# A nanobody against a RES domain-containing protein

The starting design is a nanobody that meets its target, a RES domain-containing protein from Polyangiales, almost entirely through CDR3. The structures and outcomes described here are computed, not measured in a laboratory.

Target sequence: MKLWRFTDPFDYRFARAGRVGGTWQDGEYKIRARNIVLDWESGSDIVGDFTWPGFDTDLVVTDGVGQALQESGVAGFDLRPVEMQESAEPAKRRSKKSRVKLPYEGPPLWDLWVTAWTASDRELSTLHEVLRDDGSSQLEVVGAQRWERVWDQQRMELVSVLHPRVEGQALVVPKMRGVFRVEEFPAWVFCTDDVKALIENHDFKNVSFLEMGDVLDR

Starting design, numbered sequentially rather than by an antibody scheme: QVQLVESGGSLVQPGGSLRLSCAASGRTSSIATMGWFRQAPGKEREFVAAINWKTGSTNYADSAKGRFTLSRDNTKNTVYLQMNSLKPDDTAVYYCAARILKTSSPESRYFRYWGQGTQVTVSS

Here is the predicted structure of the unmutated complex.
């Protein structure tokens, strides 16, 4: 069974928001002491089925996504309330570009709070330590799908190139189903094939996946 | 995909009774909770009562407890709000609402579908 992670497609047809409240960063992904507070950005007022207030770490979903996950018996998450506020920056509030307006009238939104955790199989996974500029080390998954921004000399612009999954490499986790986090990569949200298929079959918008490796049968 | 139609709003005297109805149609199998909200002129919309569609469990705002009874038709797809001992403070537009997500939250922002409203006026 394949291991996938949720990733922000950066689809600017849909509204974007930053997170101005809640817990994240620096390995604090197991406790959320306060609800997420969204700060809606200029650009679009069309709310997608997924909203990405903290890169790939925080997943805000519509009640329709929540219903689909609950009805299918997907494990590994809770749905927590989401709060919203007007932008703290006056220039953003005075922008003439489209923005989600308050009071909020879009589809109900929820924090898809991941509660399930696993750890990598260190013998079967292809992980490399990489030294960071501050002298700390970080694990990287070798052979997973990834996007790279590459200068295209012919077009005179940066373009995104998808590097495919390398079979026999990348991340391996013990038997697991549903949605979950992995201890070595706590900022990412992972899922199994059945969850990815569920989301794709409902044609939920503003979400994408990267193939990260494999889930063991045992 | 769900349509909600309220009926039964009218003018009544203080101390009187009124029964509101809400008929649901369309993709009604997706409904988890049906409820009633109300909004007086110049006020925010407020929760009145909700019923869990499968269990029949009810929840009431403090202002409604002991006076209002929310029930559903055994033939399904319709809920009723029986309002007794009406007061002038109960004057509002009453909205039927439906939530598709299984949760206990009474907040209006979590209800996806809304009716057009029915006016209730309590006045001599």
């Amino acid at each position: 069974m394949k291991l996938w992670r949720f990733t922000d497609p950066f689809d600017y047809r849909f509204a974007r928001a930053g997170r101005v409240g809640g817990t994240w960063q620096d390995g604090e992904y197991k406790i959320r002491a306060r609800n997420i507070v969204l700060d809606w950005e200029s650009g679009s007022d069309i709310v997608g089925d997924f909203t990405w207030p903290g890169f790939d770490t925080d997943l805000v979903v519509t009640d329709g996504v929540g219903q689909a996950l609950q009805e299918s018996g997907v494990a590994g998450f809770d749905l927590r309330p989401v709060e919203m506020q007007e932008s703290a920056e006056p220039a953003k509030r005075r922008s003439k570009k489209s923005r989600v307006k308050l009071p909020y009238e879009g589809p109900p939104l929820w924090d898809l709070w991941v509660t399930a955790w696993t750890a990598s199989d260190r013998e079967l996974s292809t992980l490399h330590e990489v030294l960071r500029d501050d002298g700390s080390s970080q694990l990287e998954v070798v052979g997973a799908q990834r996007w790279e921004r590459v200068w295209d000399q012919q077009r005179m612009e940066l373009v995104s190139v998808l590097h495919p999954r390398v079979e026999g490499q990348a991340l391996v986790v013990p038997k697991m189903r549903g949605v979950f986090r992995v201890e070595e990569f706590p900022a990412w949200v992972f899922c199994t094939d059945d969850v990815k298929a569920l989301i794709e079959n409902h044609d939920f918008k503003n979400v994408s996946f990267l193939e990260m490796g494999d889930v063991l049968d045992r | 995909q769900v349509q909600l139609v309220e009926s039964g709003g009218s003018l009544v005297q203080p101390g009187g009774s009124l029964r509101l109805s809400c008929a649901a149609s369309g993709r009604t199998s997706s409904i988890a909770t049906m409820g009633w909200f109300r909004q007086a002129p110049g006020k925010e919309r407020e929760f009145v009562a909700a019923i869990n569609w499968k269990t029949g469990s009810t929840n009431y705002a403090d202002s409604a407890k002991g006076r209002f009874t929310l029930s559903r038709d055994n033939t399904k797809n319709t809920v009723y709000l029986q309002m007794n001992s009406l007061k002038p403070d109960d004057t509002a537009v009453y909205y039927c609402a439906a939530r598709i997500l299984k949760t206990s939250s009474p907040e209006s922002r979590y209800f996806r579908y809304w009716g057009q409203g029915t006016q209730v006026t309590v006045s001599s």

The binder's Ile100, Leu101 and Lys102 lie along a target helix carrying Asp63, Gly66, Gln67 and Gln70. Leu101, Thr103 and Tyr110 meet the target's Trp110 on a nearby strand, while Arg109 and Arg112 form salt bridges. Each design is compared with the working design, the best so far.

## The CDR3 contacts around Glu83 and Pro81

R109D produces looser predicted binding than the starting design. The binder's Arg109 pairs with the target's Glu83 and hydrogen-bonds to the backbone of Val82. Aspartate would bring like charges together, which may explain why the variant has no reliable pose.

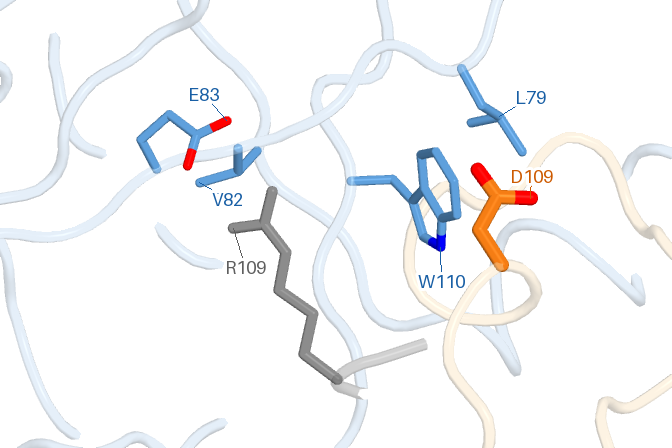
R109D overlaid on the earlier pose near target Val82 and Glu83, with the old side chain gray, the new one orange and target residues blue. Only one of the repeated predictions is pictured each time, with dashes for its possible hydrogen bonds; some don't hold up in repeat predictions, and the text doesn't count them.

For I100L+R109H, the predicted change in binding is a decrease. Leucine rearranges the branching of a side chain that rests on the target's Asp63 and Gln67, while histidine, short and mostly neutral, is a poor salt-bridge partner for Glu83. The pose is uncertain, and either replacement could be responsible.

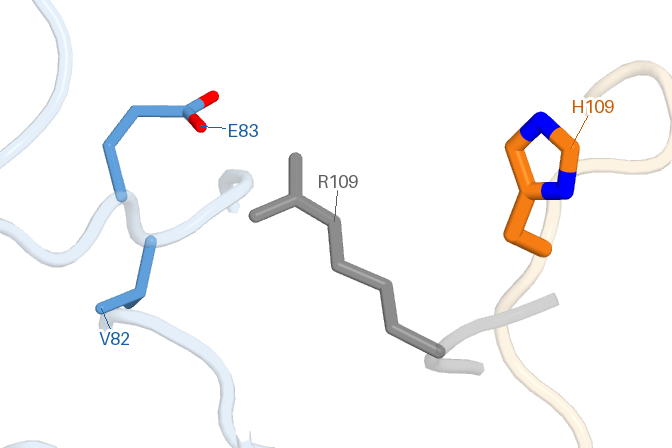
R109H overlaid on the earlier pose, with target Val82 and Glu83.

The T103S+R109N variant is expected to associate less readily than the working design. Serine lacks a methyl group that may help Thr103 pack against the target's Trp110, and asparagine has no charge to offer Glu83. With no dependable pose, both explanations remain inferences.

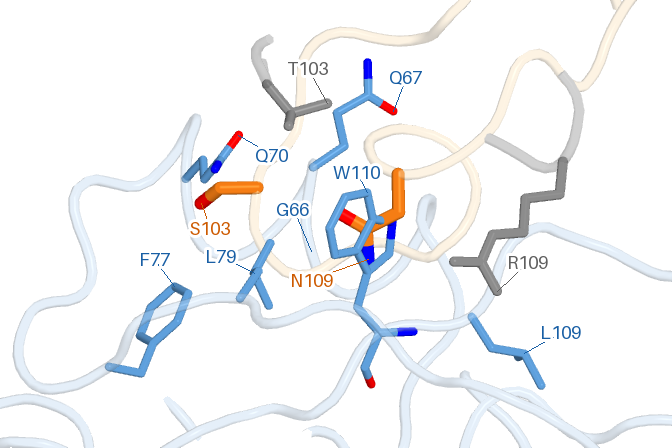
T103S+R109N overlaid on the earlier pose, with target Gln70, Leu79 and Trp110.

Introduced into the working design, Y110D impairs predicted binding. The binder's Tyr110 lies against the target's Pro81 and Trp110. The variant cannot be placed with confidence, but aspartate would put a charge beside these largely nonpolar rings, where shedding water is costly.

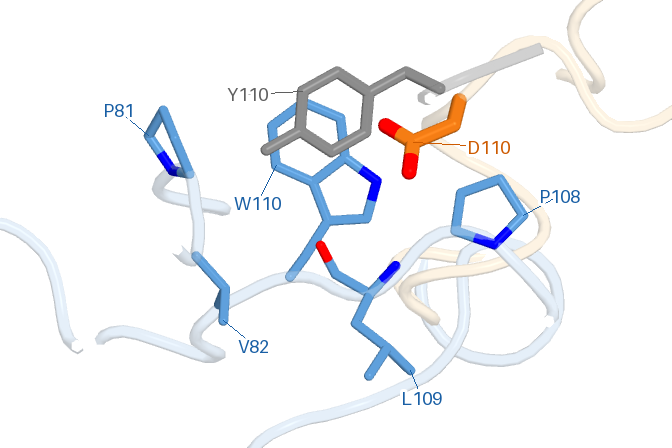
Y110D overlaid on the earlier pose, with target Pro81 and Trp110.

## The Asp63 helix and the Trp110 surface

Predicted binding after I100L+R112K is worse than that of the working design. Both replacements involve partners of the target's Asp63: Ile100 packs against it and Arg112 forms a salt bridge. Lysine keeps the charge but lacks arginine's reach and paired hydrogen bonds. No convincing pose emerges, and the two effects cannot be separated.

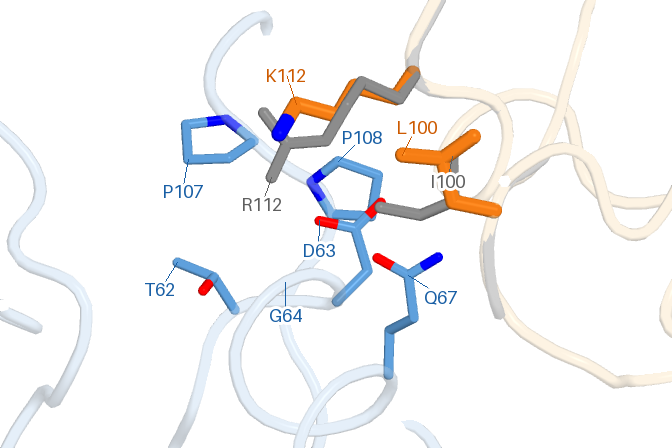
I100L+R112K overlaid on the earlier pose, with target Asp63 and Gln67.

L101G+R112Y produces looser predicted binding. The binder's Leu101 fills the space among the target's Gly66, Gln70, Leu79 and Trp110. Glycine would leave it empty, and tyrosine would give up the salt bridge to Asp63. Either loss might account for the unsettled pose.

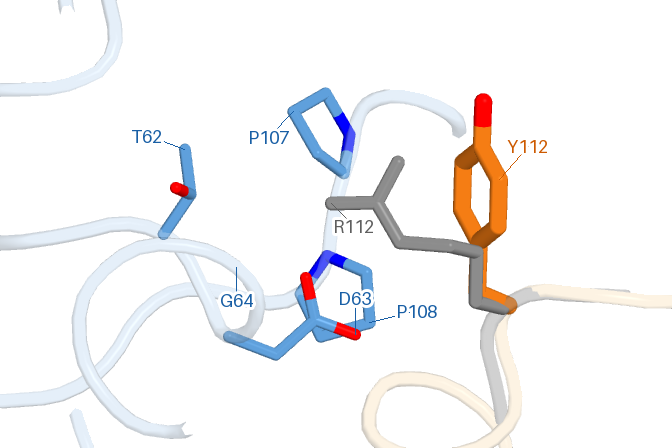
R112Y overlaid on the earlier pose, with target Asp63 and Pro108.

The computed effect of L101I+Y110F is an increase in binding, and this becomes the working design. Ile101 keeps the contacts with the target's Gly66, Leu79 and Trp110 but exchanges Gln70 for Asp63 and Gln67. Phe110 covers Pro81 and Trp110 as tyrosine did, so the hydroxyl appears dispensable. The binder's Lys102 now packs against Gln70, while Ser30 loses its backbone hydrogen bond to Gln67. A better fit along the helix is plausible, though neither replacement is tested alone.

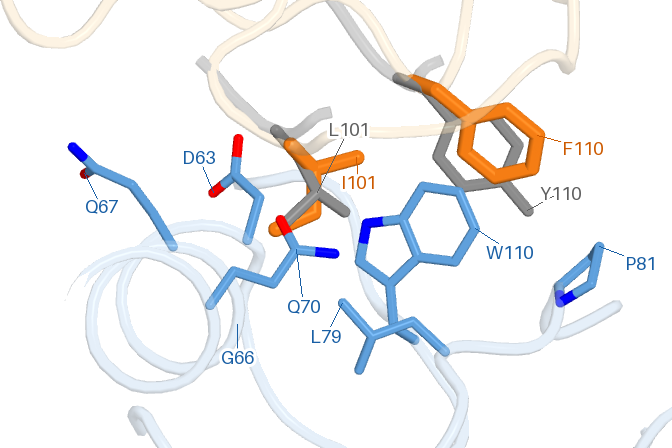
L101I+Y110F among target Asp63, Gly66, Gln67, Leu79, Pro81 and Trp110.

The T103F+F110N variant is predicted to associate far less readily than the working design. Both binder positions touch the target's Trp110, and the pair adds a ring at one while removing a ring from the other. Crowding or lost packing could be the cause, but no trustworthy pose is available to distinguish them.

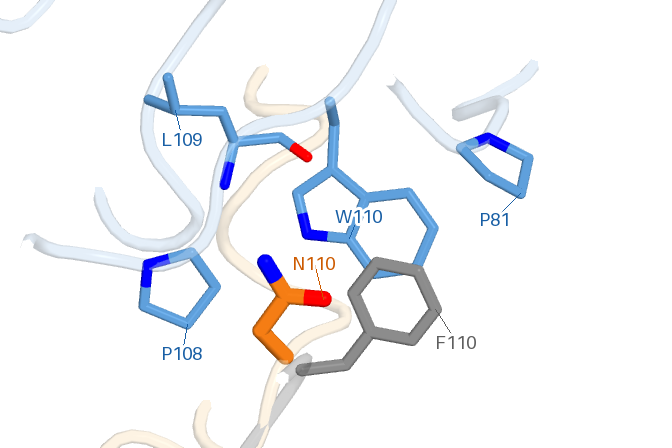
F110N overlaid on the earlier pose, with target Pro81, Pro108 and Trp110.

## The helix face at Gln67 and Gln70

Swapped into the working design, S30T+I101V boosts predicted binding, and both replacements are carried forward. In CDR1, Thr30 only grazes the target's Gln67, as serine did. Val101 keeps all of isoleucine's partners with one carbon fewer. A compact, branched side chain seems sufficient there, but the unchanged contacts do not explain the gain.

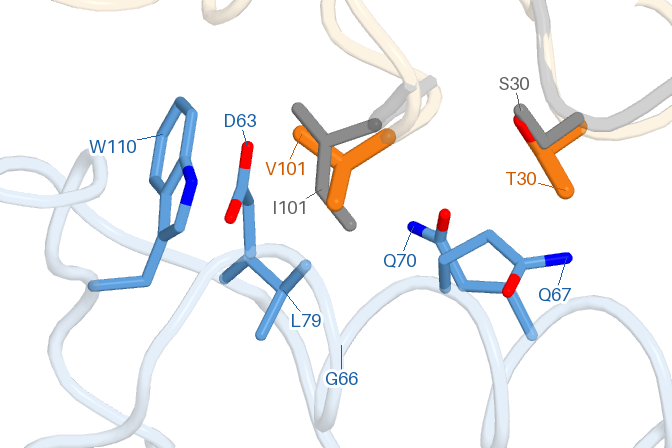
S30T+I101V with target Asp63, Gly66, Gln67, Leu79 and Trp110.

Predicted binding after K102R is about level with that of the working design, which keeps its lysine. Both residues pack against the target's Gln70 and hydrogen-bond to it through their own backbone, an interaction that should depend little on the side chain's tip.

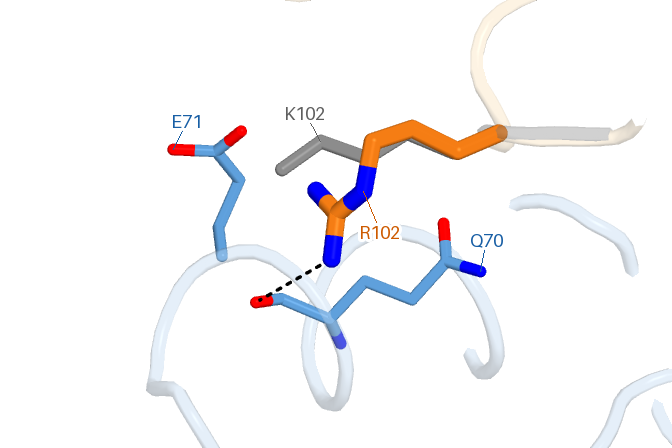
K102R beside target Gln70 and Glu71.

## The end of CDR3 and the Pro108 region

R109K+F110L produces much looser predicted binding. Lysine may not reproduce arginine's simultaneous hold on the target's Glu83 and Val82, and leucine offers no flat face to Pro81 and Trp110. The variant has no credible pose, and neither replacement can be singled out.

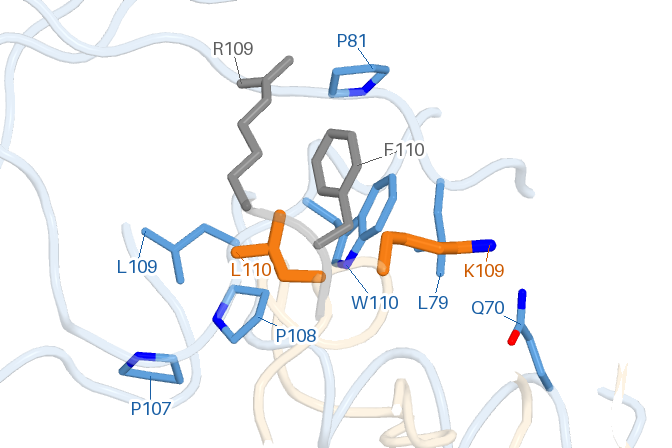
R109K+F110L overlaid on the earlier pose, with target Pro81, Pro108 and Trp110.

For F111R+R112T, the computed change is a large decrease in binding. The binder's Phe111 only brushes the target's Pro108, whereas Arg112 packs against Pro108 and Asp63 and forms a salt bridge with the latter. Threonine cannot supply that charge, and an arginine one position earlier need not point the same way. The pose is unresolved, and losing the ring may also matter.

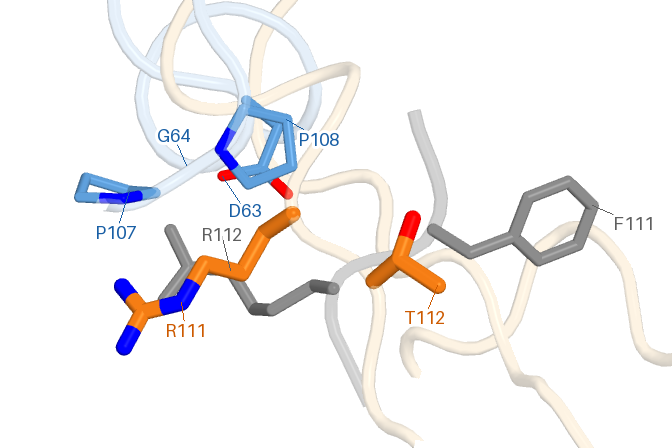
F111R+R112T overlaid on the earlier pose, with target Asp63 and Pro108.

With F110N alone, the binder is predicted to associate more readily, and this becomes the working design. Asn110 leaves the target's Pro81, packs against Pro108 and Trp110, and hydrogen-bonds to the backbone of Leu109. Other binder contacts shift with it: Arg99 meets Trp110, Thr103 hydrogen-bonds to the backbone of Leu79, and the backbone of Ser104 bonds to Asp78. Arg109 loses both Val82 and Glu83.

The new hydrogen bonds apparently outweigh these losses. Unlike the aspartate tried earlier, asparagine is neutral and can donate a hydrogen bond from its side chain. The result also casts suspicion on Phe103 in T103F+F110N, although that design differed at positions 30 and 101 as well.

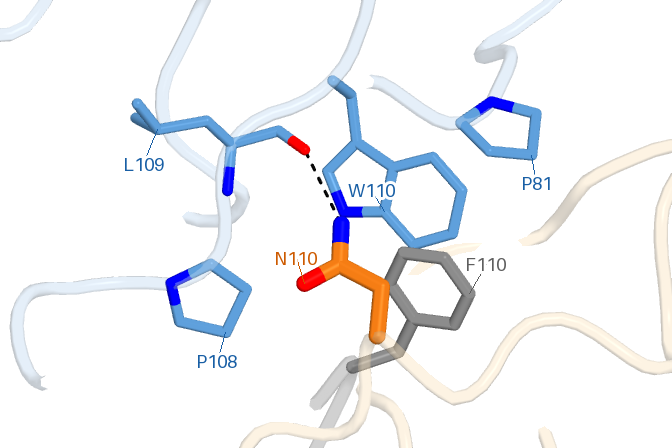
F110N with target Pro81, Pro108, Leu109 and Trp110.

Placed in the working design, F111H severely impairs predicted binding and leaves no well-defined pose. Phe111's marginal contact with the target's Pro108 does not explain so large an effect. Its hydrophobic ring may instead support the shape of CDR3, which would also fit the outcome of F111R+R112T.

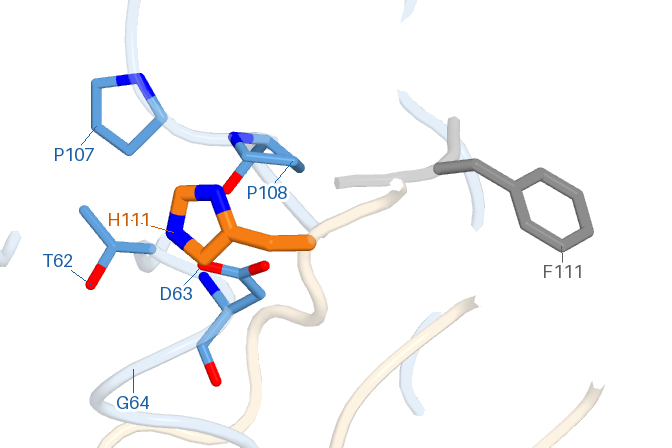
F111H overlaid on the earlier pose, with target Asp63, Pro107 and Pro108.

## The interface as a whole

The best design carries S30T+L101V+Y110N. It is predicted to bind far better than the starting design, with moderate confidence in the modelled interface.

Final sequence: QVQLVESGGSLVQPGGSLRLSCAASGRTSTIATMGWFRQAPGKEREFVAAINWKTGSTNYADSAKGRFTLSRDNTKNTVYLQMNSLKPDDTAVYYCAARIVKTSSPESRNFRYWGQGTQVTVSS

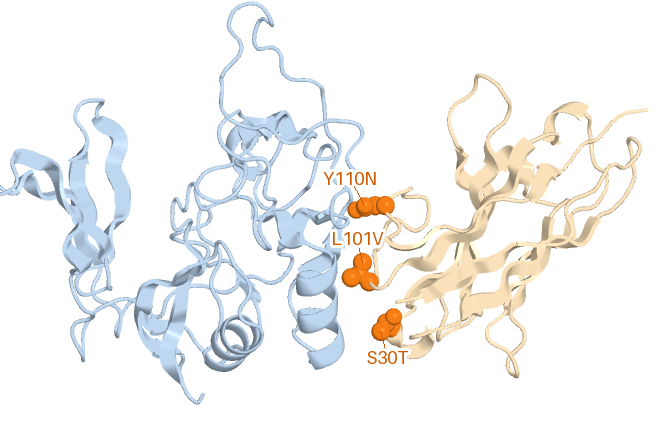
The final complex, with the target pale blue, the binder pale orange and side chains that differ from the start as orange spheres.

The predictions favor a CDR3 that spans the target's Asp63 helix and Trp110 surface. At binder positions 100 and 101 they favor branched hydrophobic residues, isoleucine and valine, while position 102 accepts lysine or arginine. Small hydroxyl residues suit the neighboring strand, with Thr103 and Ser104 bonding to the target's Leu79 and Asp78. At binder position 110, asparagine reaching the target backbone is preferred to phenylalanine, and Arg112 supplies the partner for Asp63.

The predictions argue against aspartate at binder positions 109 and 110 and against histidine in place of Phe111. Arg109 is prudent to keep, since every design replacing it fares worse, though its salt bridge is absent from the final model. Glycine at 101, a bulky ring at 103 and the loss of Arg112 are also best avoided, with the caveat that each appears only alongside another replacement.